# Shaping a nanobody against a DUF4873 domain

A tryptophan in a loop, flanked by proline and glycine, was the most distinctive residue of the site studied here. It belonged to the target, a DUF4873 domain-containing protein from *Pseudonocardia*, and the binder was a 117-residue nanobody. All structures were predictions, and every effect on binding was computed from their interfaces, not measured.

Target sequence: MDEDDYAGPATVEVAGRELAVWARMVAVFEPTDGQTHWSGRLNSDHTLHELLDGSSTEITLRTTDGRATGKIGDPDPWGRYRVTGTGHPPFPPAPFPPAPVPLS

Starting nanobody: QVQLQESGGGLVQPGGSLRLSCAASGSIFRESAMGWYRQAPGKQRELVAAINLSGYISYADSVKGRFTISRDNAKNTVYLQMNSLKPEDTAVYYCTALNLITELQYWGQGTQVTVSS

The two are predicted to dock like this:
């Protein structure tokens, strides 16, 4: 079961524009390089398609609780964009470790 | 209850045209990207065309310029206009819906398209 650390609204800054998107993102600490890697997928906006030329582009991704720069690549056939970054993610980190949350 | 229902398949000569339709429940249609896959005998299912809620459209390279996907939001229906059909287009065509937020995916039962002399 895929469980994202963040699922919700975000803002993409690219080419002098800000665009609202829906983002699903995860962050994973990688022991081999000692860094946190984060990645996600963004639902497309037709404006985002117009700003991207099909090559990898640096973007800023923001949520209410964080911001980070990352790289955005080609969309998949459904128009979802994959973003990746290294270091502090643009969303709050998951609690440590994720604990079962009792329903009350 | 039927979630996706394809129609419009049939037998057609090379160079001919067909229009496939897929009617979806309103809740699935409003929340989903819509698409068409096809599967020929002995082959893996492949994505042919997709159209998402923001208007992004994609096509398989083998159909670009010949097929057109569109959606009619008032009828909760997605269409695949298939022109200049070739024998290699022969397959069962499946409608699919993908909710891009929840990532749930729905499939129709398929409609046969046969392109033959």
């Amino acid at each position: 079961m895929d469980e994202d650390d963040y699922a919700g609204p975000a803002t993409v800054e690219v080419a002098g524009r800000e665009l609202a998107v829906w983002a699903r993102m995860v962050a994973v600490f990688e022991p081999t390089d000692g860094q946190t890697h984060w990645s996600g997928r963004l639902n497309s906006d037709h404006t985002l398609h117009e700003l991207l030329d099909g090559s990898s582009t640096e973007i800023t991704l923001r949520t209410t609780d964080g911001r980070a720069t990352g790289k955005i690549g080609d969309p998949d056939p459904w128009g979802r964009y994959r973003v990746t970054g290294t270091g502090h993610p643009p969303f709050p980190p998951a609690p440590f470790p994720p604990a079962p949350v009792p329903l009350s | 209850q039927v979630q996706l229902q394809e129609s419009g398949g049939g037998l057609v000569q090379p160079g001919g045209s067909l229009r496939l339709s897929c009617a979806a429940s309103g809740s699935i249609f409003r929340e989903s990207a819509m698409g068409w896959y096809r599967q020929a005998p002995g082959k893996q299912r492949e994505l042919v065309a997709a159209i998402n809620l923001s208007g992004y459209i994609s096509y398989a390279d083998s159909v670009k310029g010949r097929f057109t996907i569109s959606r009619d939001n008032a009828k909760n229906t997605v269409y695949l206009q298939m022109n200049s059909l070739k024998p290699e287009d022969t397959a069962v065509y499946y409608c699919t819906a993908l909710n891009l937020i929840t990532e749930l995916q729905y499939w129709g039962q398929g409609t046969q398209v046969t392109v033959s002399s």

Residues were numbered sequentially along each chain, without an antibody numbering scheme. At the start, the binder's A33, A50, Y56, T96 and L98 surrounded that tryptophan, W78. CDR2 also reached the target's S44, H49 and P77, while CDR3 met its W22, R24, R41 and R80. In each round, a script made one or more swaps in the best design so far.

## Round 1: Y56->L

The binder's Y56, in CDR2, lay against the target's H49, P75, W78 and G79. With leucine there, the design scored below the start. No reliable binding arrangement emerged, which suggested that a smaller aliphatic side chain could not cover this patch as the flat tyrosine ring did.

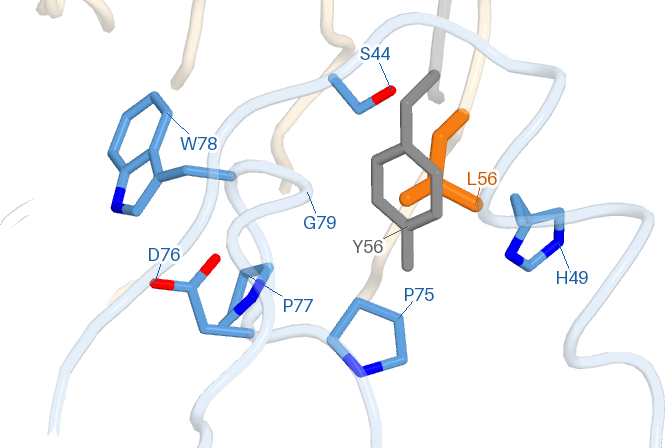
Y56->L near the target's H49, P75, W78 and G79, with the old side chain in gray, the new one in orange and target residues in blue. In every panel, a dashed line is a polar contact in that particular model; the text follows the consensus of the predictions, so the two can differ.

## Round 2: M34->L

M34, in the binder's CDR1, only grazed the target's W78. Exchanging it for leucine left the prediction essentially unchanged, and methionine stayed. Leucine made the same glancing contact, so the position probably contributed little directly.

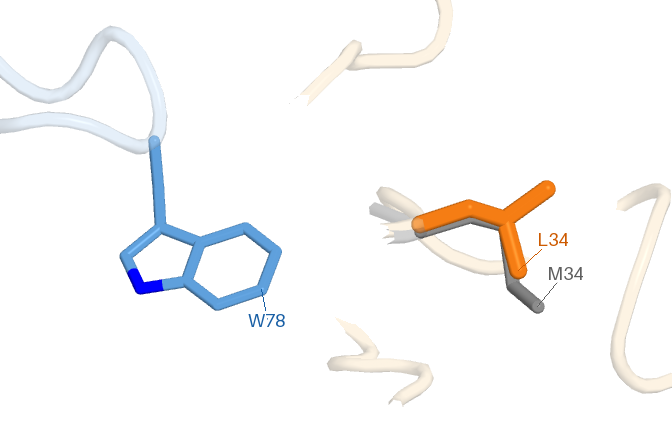
M34->L beside the target's W78.

## Round 3: A33->L + N52->V + T102->W

The binder's A33 rested on the target's W78, N52 hydrogen-bonded to target S44 and the W78 backbone, and T102 brushed target R24. Together the swaps brought a large predicted loss, and the nanobody could no longer be placed with confidence. Valine could not reproduce asparagine's side-chain hydrogen bonds, and leucine may have crowded W78, but neither effect was isolated.

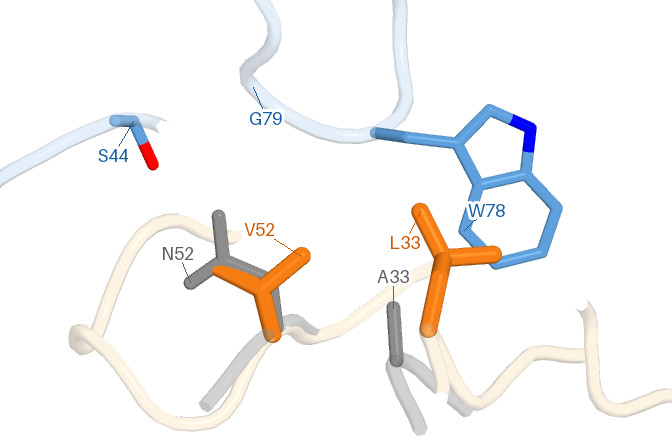
N52->V and A33->L, overlaid on the earlier pose, near the target's S44, W78 and G79.

## Round 4: Y56->W + L98->I + L100->M

These swaps replaced the binder's Y56, on the target patch around H49 and P75, and two CDR3 leucines: L98 on target W78 and L100 on target R80. The variant scored below the start. Its position on the target was uncertain even though each swap broadly preserved chemical character, hinting that shape mattered at one or more of these sites.

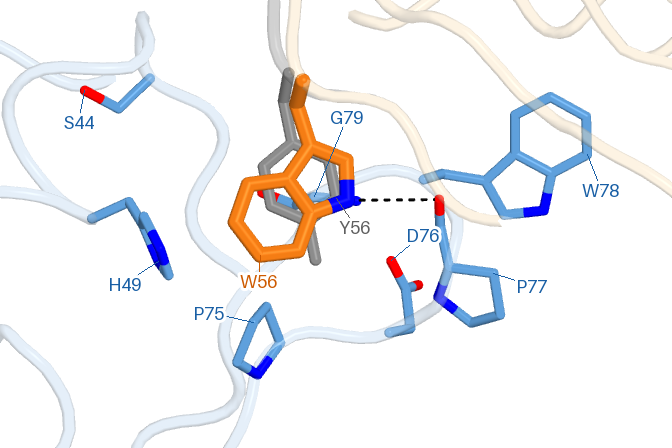
Y56->W near the target's H49, P75, W78 and G79.

## Round 5: I57->T + S58->W + I101->R

In the binder's CDR2, I57 had no lasting target contact, while S58 touched the target's P77 and hydrogen-bonded to its backbone. In CDR3, I101 leaned on target W22 and bonded through its own backbone to target R24. The result was a predicted gain, and all three swaps were carried forward.

Binder W58 lay against P77 without the hydrogen bond, R101 kept both of isoleucine's interactions, and T57 stayed clear of the target. Binder N52 lost its bond to the W78 backbone. Aromatic rings pack well on proline, making W58 a plausible contributor, though the credit belonged to the set.

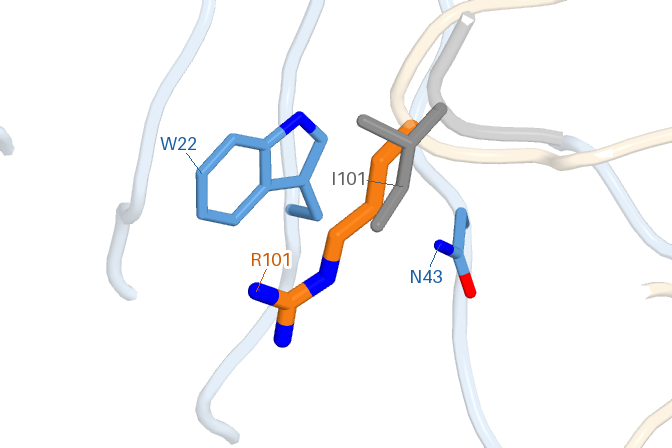
I101->R near the target's W22 and N43.

## Round 6: G35->K + S54->K + Y56->N

The binder's G35 lay just within reach of the target's W78, S54 sat against target D45, and Y56 covered the patch around target H49. This combination scored far below the best design so far and yielded no trustworthy complex. Losing the tyrosine ring had already proved costly, and a lysine in place of glycine near W78 may have added crowding.

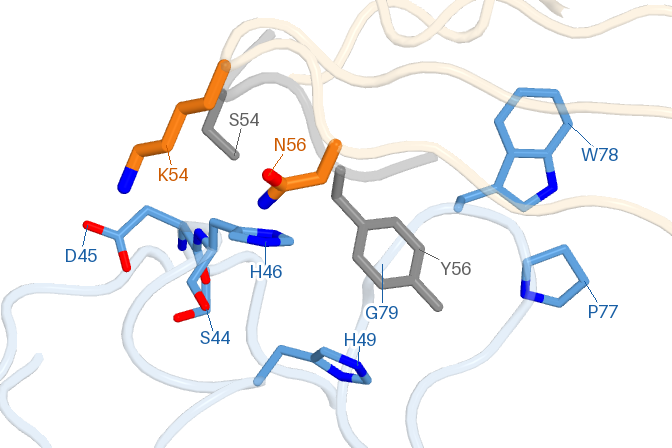
Y56->N and S54->K, overlaid on the earlier pose, near the target's D45, H49 and W78.

## Round 7: L53->T

L53, in the binder's CDR2, made no steady contact with the target. Threonine scored above it and was retained.

The new side chain lightly touched the target's S44 and D45. Elsewhere, binder N52 recovered its bond to the W78 backbone and E103 packed against target R41, while L100 lost contact with target R80. A small polar residue may have suited this polar loop and helped CDR2 settle, since its own faint contacts hardly explained the gain.

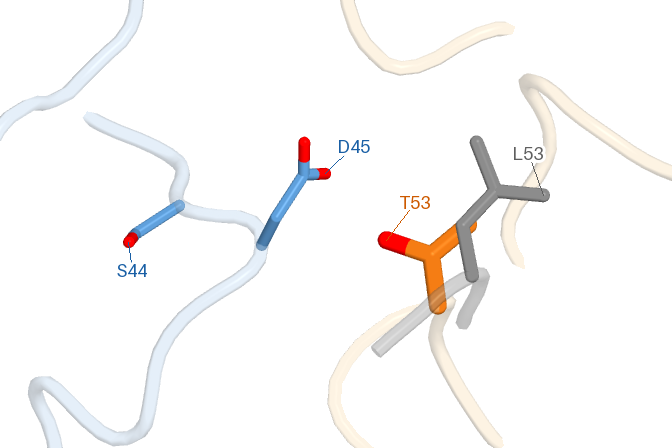
L53->T beside the target's S44 and D45.

## Round 8: A50->L + S54->A + E103->K

The binder's A50 touched the target's W78, and S54 touched its D45. E103, in CDR3, formed salt bridges with the target's R24, R41 and R80, despite lying near the like-charged D4. A large predicted loss followed, with no dependable placement of the binder. Putting lysine among the arginines was the likeliest cause, although extra bulk beside W78 could also have contributed.

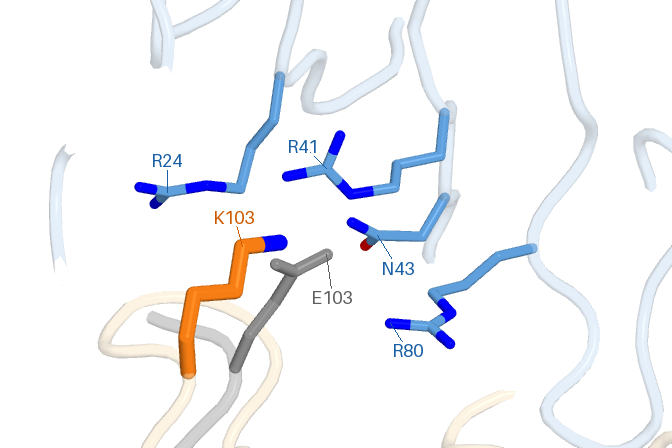
E103->K, overlaid on the earlier pose, among the target's R24, R41 and R80.

## Round 9: T96->V

T96, at the base of the binder's CDR3, packed against the target's W78. Valine scored about level with it and was not adopted. The similarly shaped side chain kept the contact, implying that threonine's hydroxyl was dispensable.

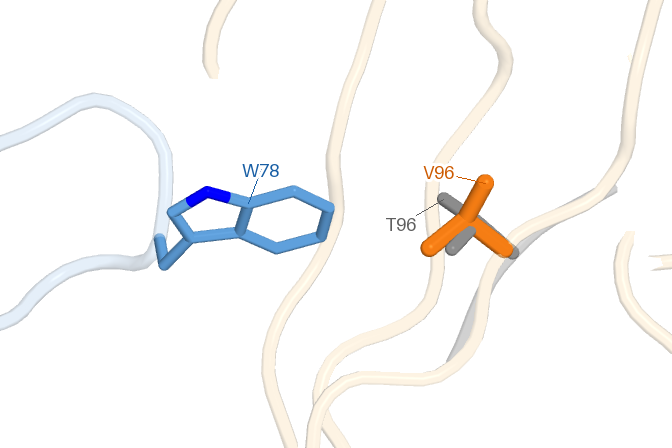
T96->V beside the target's W78.

## Round 10: T96->D + L100->I + Q105->F

The binder's T96 met the target's W78, and Q105 skimmed the same residue. L100 by now lay against target N43 and made a backbone hydrogen bond to it. The variant fell far below the best design so far, and its docking was unresolved. Aspartate probably suited the tryptophan ring less well than the uncharged threonine or valine, but the accompanying swaps prevented firm attribution.

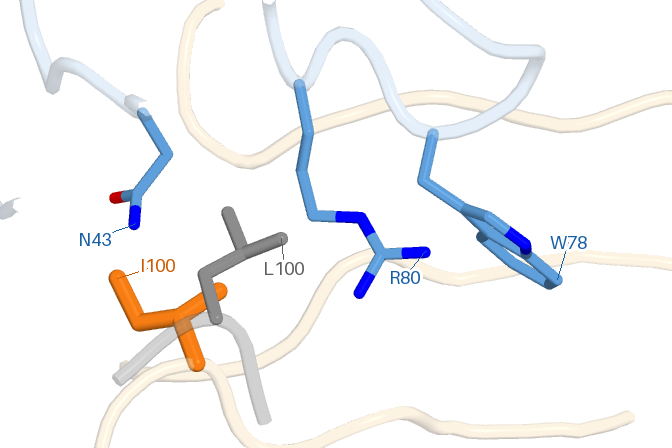
L100->I, overlaid on the earlier pose, near the target's N43, W78 and R80.

## Round 11: L104->R

L104, in the binder's CDR3, rested against the target's N-terminal M1. Arginine produced neither a clear predicted gain nor a loss, so leucine remained. R104 held no steady target contact, while binder L100 returned to target R80. The M1 contact was apparently minor, or its loss was offset.

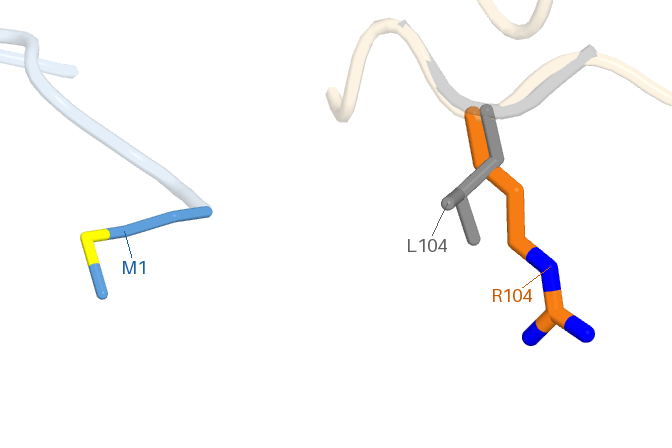
L104->R near the target's M1.

## Round 12: A50->I + Y56->L + L100->H

Here the binder's A50 adjoined target W78, Y56 covered target H49, P75 and G79, and L100 engaged target N43. The predicted loss was large, and no convincing complex formed in the model. Y56->L had been harmful alone in round 1, and a branched side chain at position 50 may also have left too little room for W78.

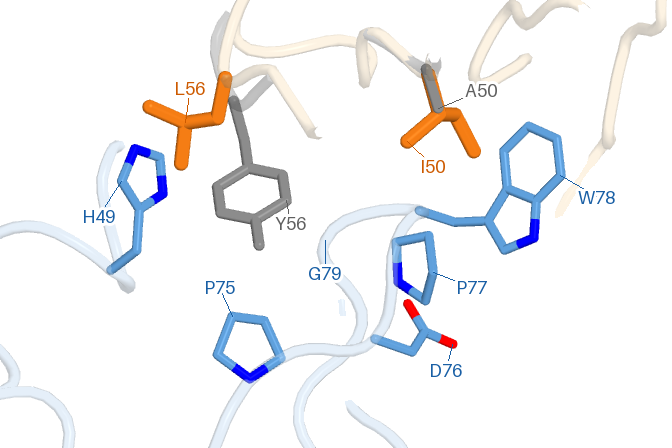
Y56->L and A50->I, overlaid on the earlier pose, near the target's H49, P75 and W78.

## Round 13: R30->S + E31->S + S54->N

R30 and E31, in the binder's CDR1, had no persistent target contacts, whereas S54 lay against the target's D45. The variant scored above the best design so far and took its place.

Both new serines stayed off the target. Binder N54 kept the D45 contact and added hydrogen bonds to the backbone of target S44 and H46, and L100 again reached target R80. The longer amide side chain offered the most direct explanation, although indirect effects from CDR1 could not be excluded.

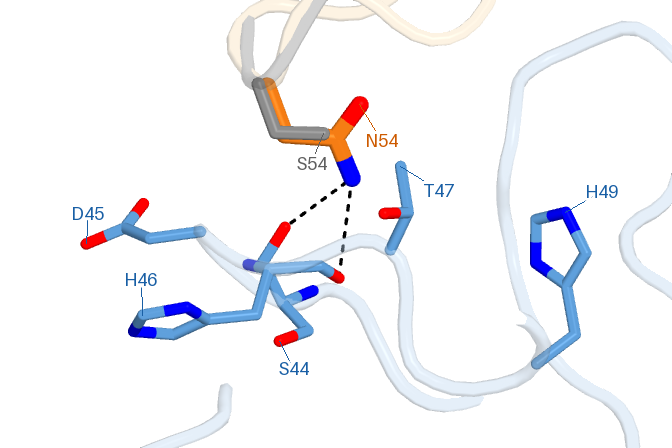
S54->N beside the target's S44, D45 and H46.

## Round 14: N54->F

The binder's N54 was hydrogen-bonded to the backbone of target S44 and H46 and in contact with D45. Phenylalanine caused a large predicted loss.

The ring spread across target S44, D45, H46 and H49 but could not make those hydrogen bonds. In CDR3, binder L100 no longer packed on target N43, and R101 lost a backbone bond to target W22. Broader contact apparently could not replace a polar match, and the bulk may have shifted the whole nanobody.

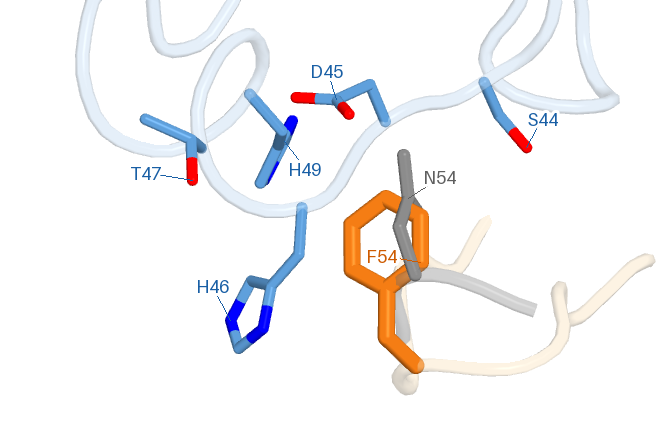
N54->F near the target's S44, D45, H46 and H49.

## Round 15: N54->S + W58->S + L98->K

The binder's N54 held the target loop from S44 to H46, W58 lay on target P77, and L98 lay on target W78. With all three replaced, the design scored far below the best design so far and had no well-defined pose. Both serines had been compatible with a pose in the starting design, so suspicion fell on the charged lysine beside W78, though it was never tested alone.

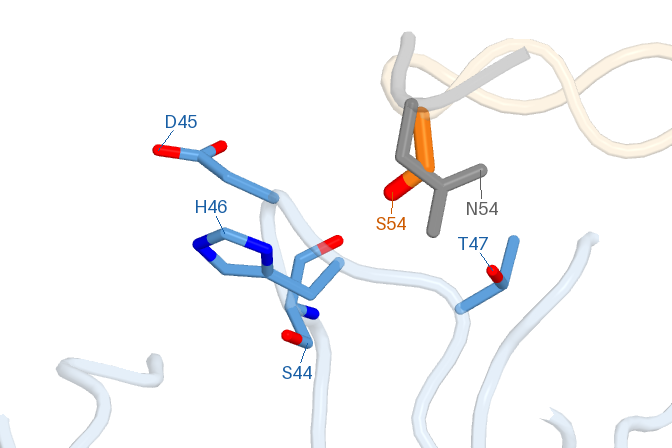
N54->S, overlaid on the earlier pose, beside the target's S44, D45 and H46.

## Round 16: L98->H + T102->W + Q105->F

Within the binder's CDR3, L98 pressed on the target's W78, while T102 and Q105 only brushed target R24 and W78, respectively. These swaps gave a large predicted loss and left the binding arrangement in doubt. Histidine may have been a poor substitute for leucine against the ring, or the added aromatic bulk may have disturbed the loop.

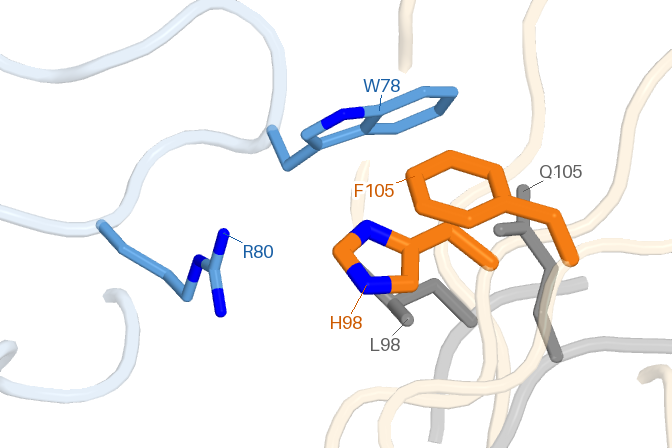
L98->H and Q105->F near the target's W78 and R80.

## The resulting design

The best design overall came from round 13 and carried R30->S + E31->S + L53->T + S54->N + I57->T + S58->W + I101->R. It scored far above the start, with a confidently predicted interface.

Final nanobody: QVQLQESGGGLVQPGGSLRLSCAASGSIFSSSAMGWYRQAPGKQRELVAAINTNGYTWYADSVKGRFTISRDNAKNTVYLQMNSLKPEDTAVYYCTALNLRTELQYWGQGTQVTVSS

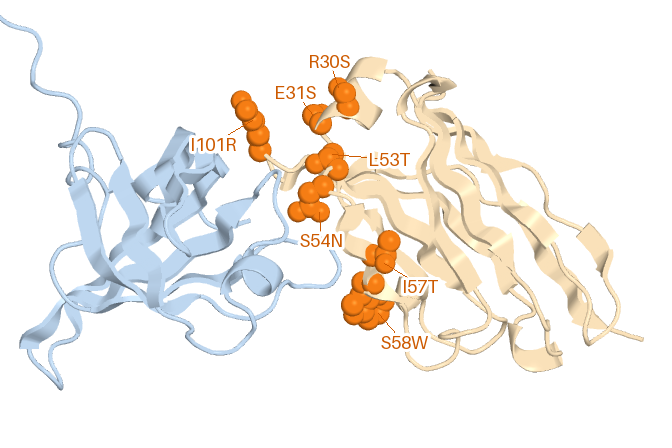
The whole final complex, with the target in pale blue, the binder in pale orange and side chains that differ from the start as orange spheres.

## What the predictions favored

The predictions favored a close, uncharged pocket for the target's W78, built from the binder's A33, A50, T96 and L98 together with framework Y37 and L47. Valine served equally well at position 96. Variants that enlarged the alanines or put charge into this pocket all scored far lower, though each carried other swaps.

In the binder's CDR2, the preferred arrangement had Y56 over the target's H49, P75 and G79, W58 on its P77, and N52 bonded to the W78 backbone. The target loop from S44 to H46 was best met by modest polar side chains, T53 and the hydrogen-bonding N54. In CDR3, the best design placed L100 against target N43 and R80, the backbone of R101 along target W22 and R24, and the acidic E103 among target R24, R41 and R80.

The clearest choices to avoid, each a predicted loss on its own, were leucine at binder position 56 and phenylalanine at 54. A positive charge at 103 looked similarly unfavorable, on the weaker evidence of a combined swap.